Q: How does a small binder cover a surface where greasy methionines and phenylalanines lie beside lysines and an aspartate? That is the problem posed by this site on an Hpt domain-containing protein from Turicimonas, faced here by an 83-residue minibinder.

The target, possibly one domain of the full protein: MEESKKQILAEAGINVTKALNSFMQMEPMYEKFLNKFCLDPSFENLEQAVEVKDEDLAHLSSHTLKGISATLGMEKLYQLLLEQDNHFKKHEFEAGYDMLPQIKEEYLKMIEAIKK

The starting binder: VEELVEKVFEKIMEYMKPSYRKIFEERYGELYKQRFVYFISTYLRTGDEQLLRNFIQFLRLMADMFNLDAEVVINIVKEALKQ

Backbone model:
């Protein structure tokens, strides 16, 4: 992984150093997970679930995306999804749904940084 | 070491709800397997305790992602290391 790419990710708010520690400094593996994030349907499924008020799909999709975000060092996206996941655990579904615009903004920022 | 990792994954997956098991097998299982193989083979050769601490951090992230008790996952791995 090029240093310029690490800088792009870090400037977008990704904690690359922390993520690479948990990847045991295996940079090619970290890159594979970053590319997998762009292909993972969890955000699309979350959007669909919020639109139709599917409680189970919303919770599963939010929780899965939270786990991926934590693994990759996407700290702001992780914190938003942690809050959303906590709402769903408490059956506060409308409060969780209302977070989607903030989550979408950060999600798209992460996608842009990975592809750049 | 690959056979050991397969047995570890089978034990971990027994704790997963079907929806999470499907996500694991279809999207992430092979990537996680490569990471487990690297850790176990390197740790058994070197005894590197910092590597173990980093891998435990990863196990906690993995357990949370698949809605598992982290201590259960960590204990499965630790038992496998005892052979």
């Amino acid at each position: 992984m090029e240093e310029s790419k690490k800088q792009i990710l870090a400037e977008a708010g990704i904690n690359v150093t922390k993520a690479l520690n948990s990847f045991m400094q295996m940079e090619p593996m970290y890159e594979k997970f970053l590319n997998k994030f762009c292909l993972d349907p969890s955000f699309e499924n979350l959007e669909q679930a919020v639109e139709v008020k599917d409680e189970d799909l919303a919770h599963l999709s939010s929780h899965t995306l939270k786990g991926i975000s934590a693994t990759l060092g996407m700290e702001k996206l992780y914190q938003l999804l942690l809050e959303q996941d906590n709402h769903f655990k408490k059956h506060e579904f409308e409060a969780g749904y209302d977070m989607l615009p903030q989550i979408k903004e950060e999600y798209l920022k992460m996608i842009e940084a990975i592809k750049k | 070491v690959e056979e050991l990792v397969e047995k570890v994954f089978e034990k971990i997956m027994e704790y997963m709800k079907p929806s999470y098991r499907k996500i694991f097998e279809e999207r992430y299982g092979e990537l996680y397997k490569q990471r487990f193989v690297y850790f176990i083979s390197t740790y058994l050769r070197t005894g590197d305790e910092q590597l173990l601490r980093n891998f435990i951090q990863f196990l906690r992230l993995m357990a949370d992602m698949f809605n598992l008790d982290a201590e259960v996952v960590i204990n499965i791995v630790k038992e496998a290391l005892k052979q």

A: It has to bury the nonpolar groups while leaving the charged ones either water or a partner. This binder meets the site with its second and third helices. All the structures here are computed, and every effect on binding is judged from those models, not measured. Each mutant is built on and compared with the incumbent, the best design so far.

Q: Does the Y32F mutant lose affinity for the target?

A: Yes, it is predicted to lose affinity. Binder position 32, in helix 2, rests against target F33 with either ring, and binder R35 even gains a hydrogen bond to target S22. The tyrosine hydroxyl seems to matter, but the contacts don't show why. The starting design remains the incumbent.

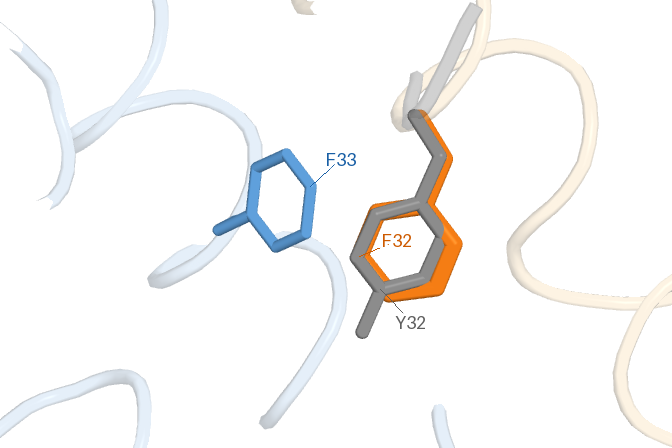
Y32F beside target F33, with the old side chain in gray, the new one in orange and the target's residues in blue. These views use one predicted model apiece and draw its polar contacts as dashes; the text follows the consensus of the predictions, so the two can differ.

Q: What does Y28W do to the binder's affinity?

A: It raises predicted affinity greatly. In helix 2, the tyrosine touches target K36 and I68 and hydrogen-bonds to target D40. Tryptophan keeps all of that and also reaches target F33 and F37. The larger indole probably fills this nonpolar space better while still offering the aspartate a donor. Binder N54, F55 and F58 lose contacts, yet this mutant becomes the incumbent.

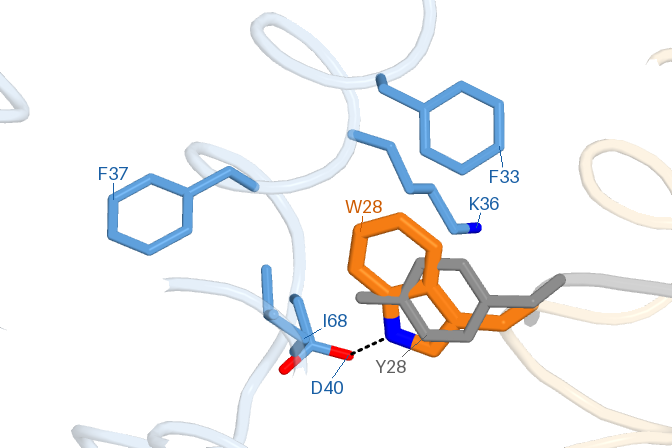
Y28W among target F33, K36, F37, D40 and I68.

Q: Would the binder bind better or worse after F39G?

A: Neither, it is expected to be similar. Binder F39, in helix 2, leans on target M24, which glycine hardly reaches. New contacts from binder R35, N54 and F58 may compensate. The incumbent keeps F39.

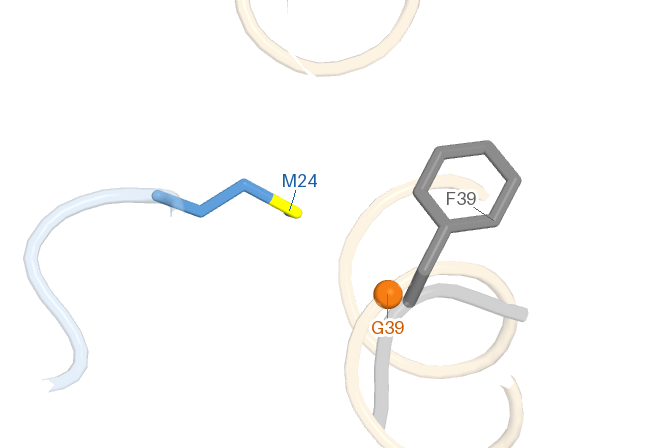
F39G next to target M24.

Q: Does D64K cost any affinity?

A: Yes, the predicted loss is large. Binder D64, in helix 3, forms a salt bridge with target K66. Lysine preserves the backbone hydrogen bond to target H63 but loses the bridge, and putting like charges together probably adds repulsion. D64 stays.

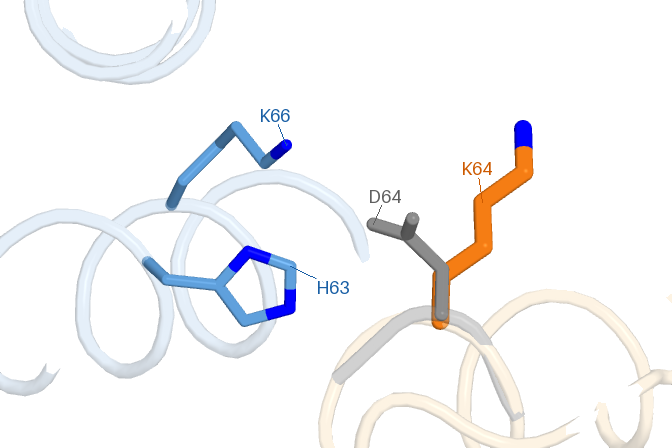
D64K with target H63 and K66.

Q: What does Y20V+L31Y+R35Y do to affinity?

A: It raises it, in the model. All three sit in helix 2. V20 gives up most of the tyrosine's contact with target L60 and H63, while Y31 meets target K32, F33 and K36 just as leucine does. Y35 keeps arginine's hydrogen bond to the target S22 backbone, adds another to the M24 backbone, and extends to target M26 and M29. No single substitution can take the credit, and all three enter the incumbent.

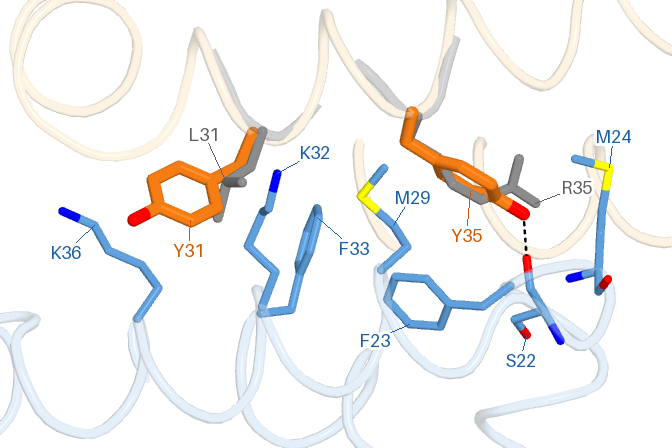
R35Y and L31Y against target S22, F23, M24, M29, K32, F33 and K36.

Q: Would binding be better or worse after Y35V?

A: Better, by prediction. Valine gives up the hydrogen bonds to the target backbone and settles against target M26, M29 and F33. Binder N54 and F55 also regain contact with target N21 and M24, respectively. A compact nonpolar side chain may suit this greasy patch and leave helix 3 room to approach. V35 is carried forward.

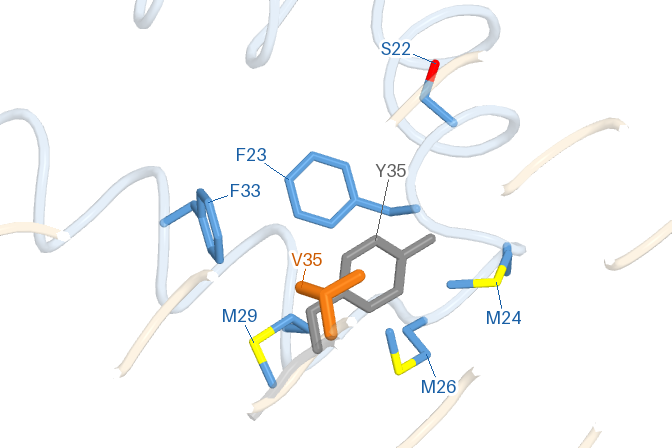
Y35V amid target S22, F23, M24, M26, M29 and F33.

Q: Does going back to leucine with Y31L lose affinity?

A: No, predicted affinity is preserved. Both side chains lie against target K32, F33 and K36, so the ring and hydroxyl appear dispensable in this background. With nothing gained, the incumbent retains Y31.

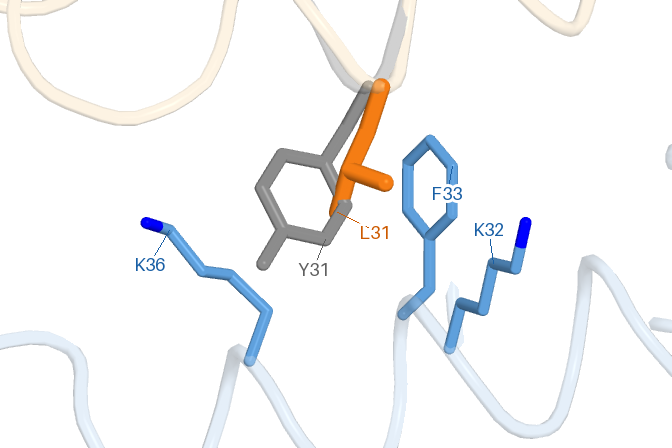
Y31L alongside target K32, F33 and K36.

Q: How does I23Y affect affinity?

A: Computed affinity holds steady. In helix 2, isoleucine touches target L60 and T64. Tyrosine leaves L60 and hydrogen-bonds to target D40 and S42, but binder R27 loses its salt bridge and hydrogen bond to those same residues. It looks like an even exchange of polar partners, and I23 stays.

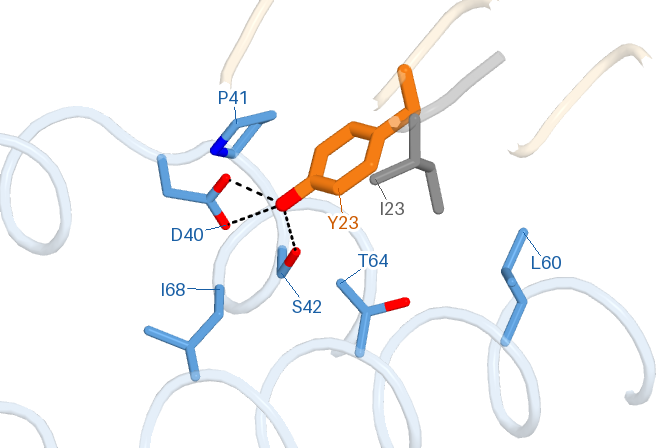
I23Y near target D40, P41, S42, L60, T64 and I68.

Q: Would the S19V mutant bind better or worse?

A: Neither, according to the prediction. Serine and valine alike only graze target L60 from this spot in helix 2, which suggests that it lies at the fringe of the site. The substitution is not kept.

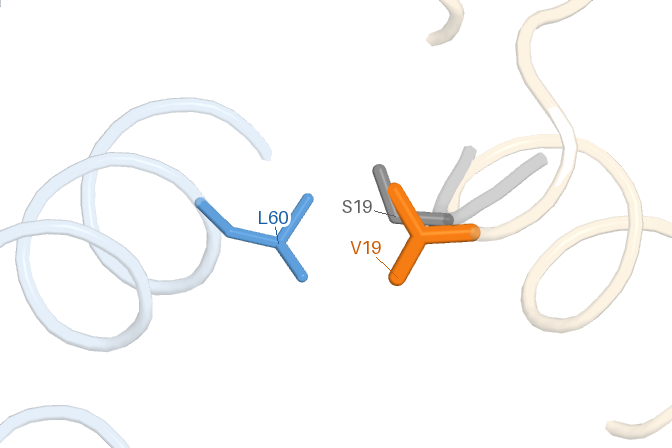
S19V and target L60.

Q: Is affinity lost with Q57E?

A: No, it is expected to be preserved. Binder Q57, in helix 3, scarcely reaches target N21 and S22. Glutamate comes into contact with S22 but forms no salt bridge, so its charge seems to have little to offer. The incumbent is unchanged.

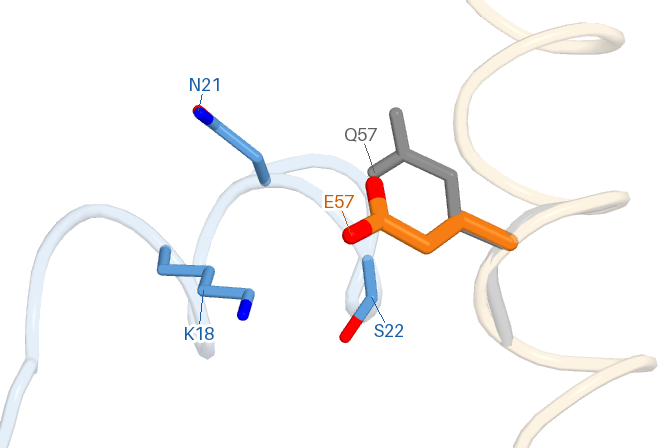
Q57E with target K18, N21 and S22.

Q: What does Y32R do to affinity?

A: It lowers predicted affinity sharply. Arginine still touches target F33, so the contacts alone don't explain the drop. A positive charge may be costly in these nonpolar surroundings, though the loss with phenylalanine suggests that being neutral and aromatic is not enough either. Binder Y32 stays.

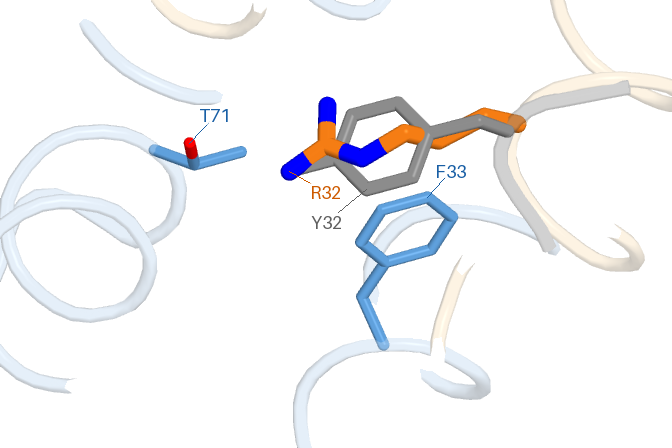
Y32R with target F33 and T71.

Q: Would the binder do better or worse with Y31L+Q57E+D64E?

A: Neither, modelled binding is similar. Binder L31 keeps the same neighbors, E57 touches target S22, and E64 retains both the salt bridge to target K66 and the backbone hydrogen bond to target H63. Set beside D64K, this suggests that charge matters more than length at position 64, although D64E is not seen alone. None of the three is carried forward.

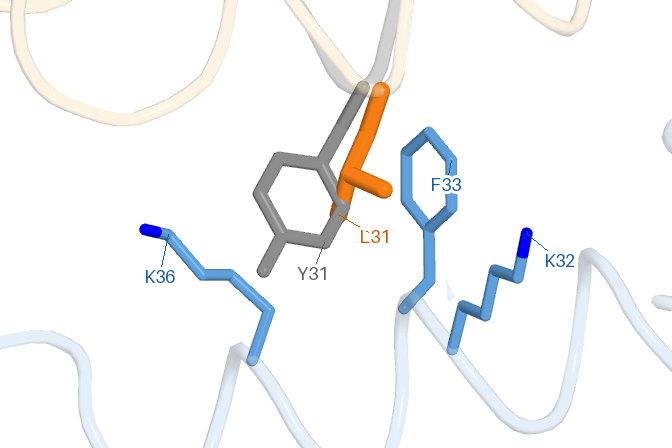
The Y31L substitution of this mutant, beside target K32, F33 and K36.

Q: Does the V35I+Y38W+M65V mutant lose affinity?

A: No, computed affinity is maintained. Binder I35 still meets target M29 and F33, exchanging M26 for F23. W38, in helix 2, covers target M24 and M26 as tyrosine does. V65, in helix 3, stays against target G67 and I68, but both it and binder N67 lose hydrogen bonds to target H63. The nonpolar coverage is largely conserved, which may be why the set is tolerated. The incumbent stands.

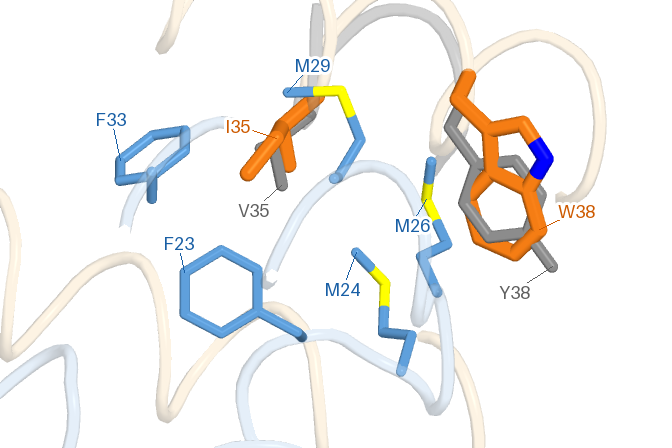
V35I and Y38W against target F23, M24, M26, M29 and F33.

Q: What does S19K do to affinity?

A: Nothing meaningful, in the prediction. The longer lysine reaches target L60, which serine only brushes, while binder I23 loses touch with target T64. These look like minor shifts at the rim, and S19 remains.

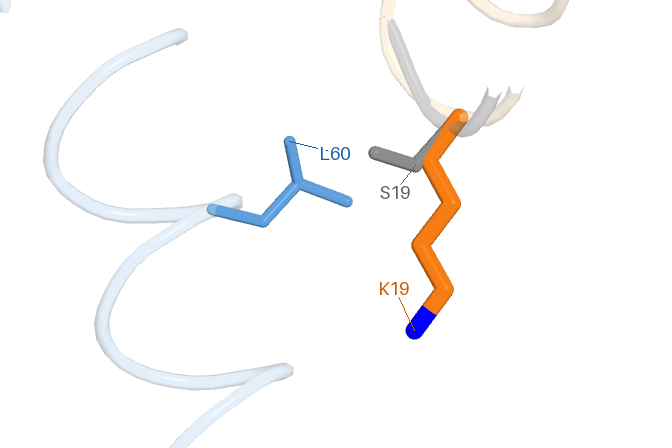
S19K next to target L60.

Q: Would binding be better or worse after N67D?

A: Neither, it is predicted to be much the same. Binder N67 sits in a loop, where it rests on target H63 and hydrogen-bonds to it. Aspartate largely lets go, so that interaction probably contributes little, perhaps because water can replace it. N67 is retained.

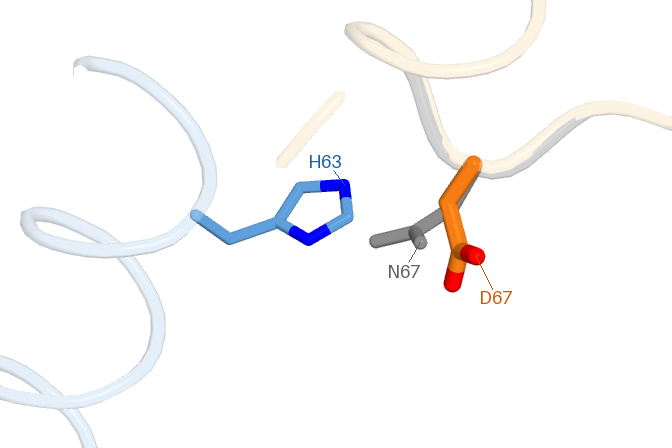
N67D beside target H63.

Q: Does F58Q lose affinity?

A: No, modelled affinity is preserved. In helix 3, phenylalanine contacts target S22, F23 and F33. Glutamine leaves the aromatic rings and hydrogen-bonds to the side chain and backbone of S22, so polar gains may offset the lost packing. The incumbent keeps F58.

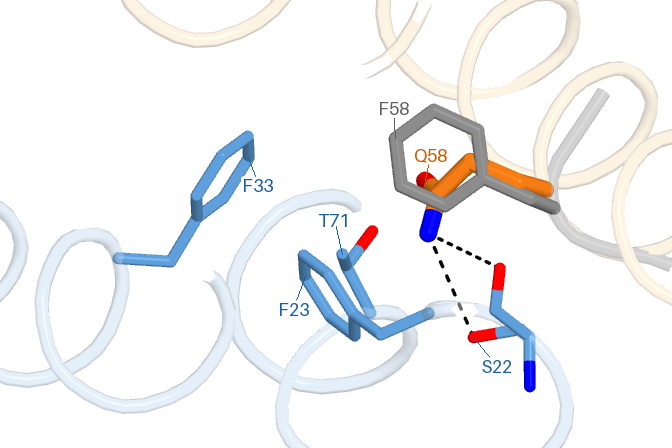
F58Q among target S22, F23, F33 and T71.

Q: Which design comes out best overall?

A: The one carrying Y20V+Y28W+L31Y+R35V relative to the start. It is predicted to bind far better than the starting binder, and its interface is modelled with confidence.

Its sequence: VEELVEKVFEKIMEYMKPSVRKIFEERWGEYYKQVFVYFISTYLRTGDEQLLRNFIQFLRLMADMFNLDAEVVINIVKEALKQ

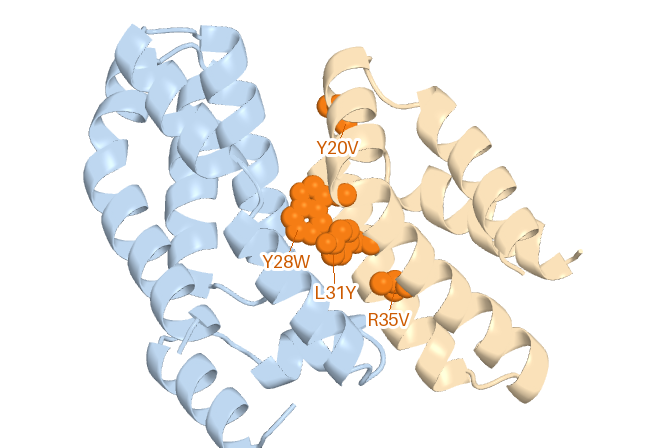
The whole final complex, with the target in pale blue, the binder in pale orange and the side chains changed by Y20V+Y28W+L31Y+R35V as orange spheres.

Q: So what does this target want from a binder?

A: The predictions favor a nonpolar core around target F33, with matched polar partners at its edge. Binder position 28 does best with tryptophan, which spans target F33, K36 and I68 while hydrogen-bonding to D40. Binder position 32 prefers tyrosine to phenylalanine and, by a wide margin, to arginine. Position 35 favors a compact hydrophobic side chain against target M26, M29 and F33, with valine ranking above tyrosine despite the lost hydrogen bonds. Position 64 favors an acid facing target K66.

The changes to avoid most, by these predictions, are arginine at binder position 32 and lysine at 64. Binder positions 19, 23, 31, 39, 57, 58 and 67 tolerate the substitutions tried, as do 38 and 65 in combination, but extra contacts at the rim or exchanges of one partner for another bring no clear predicted gain.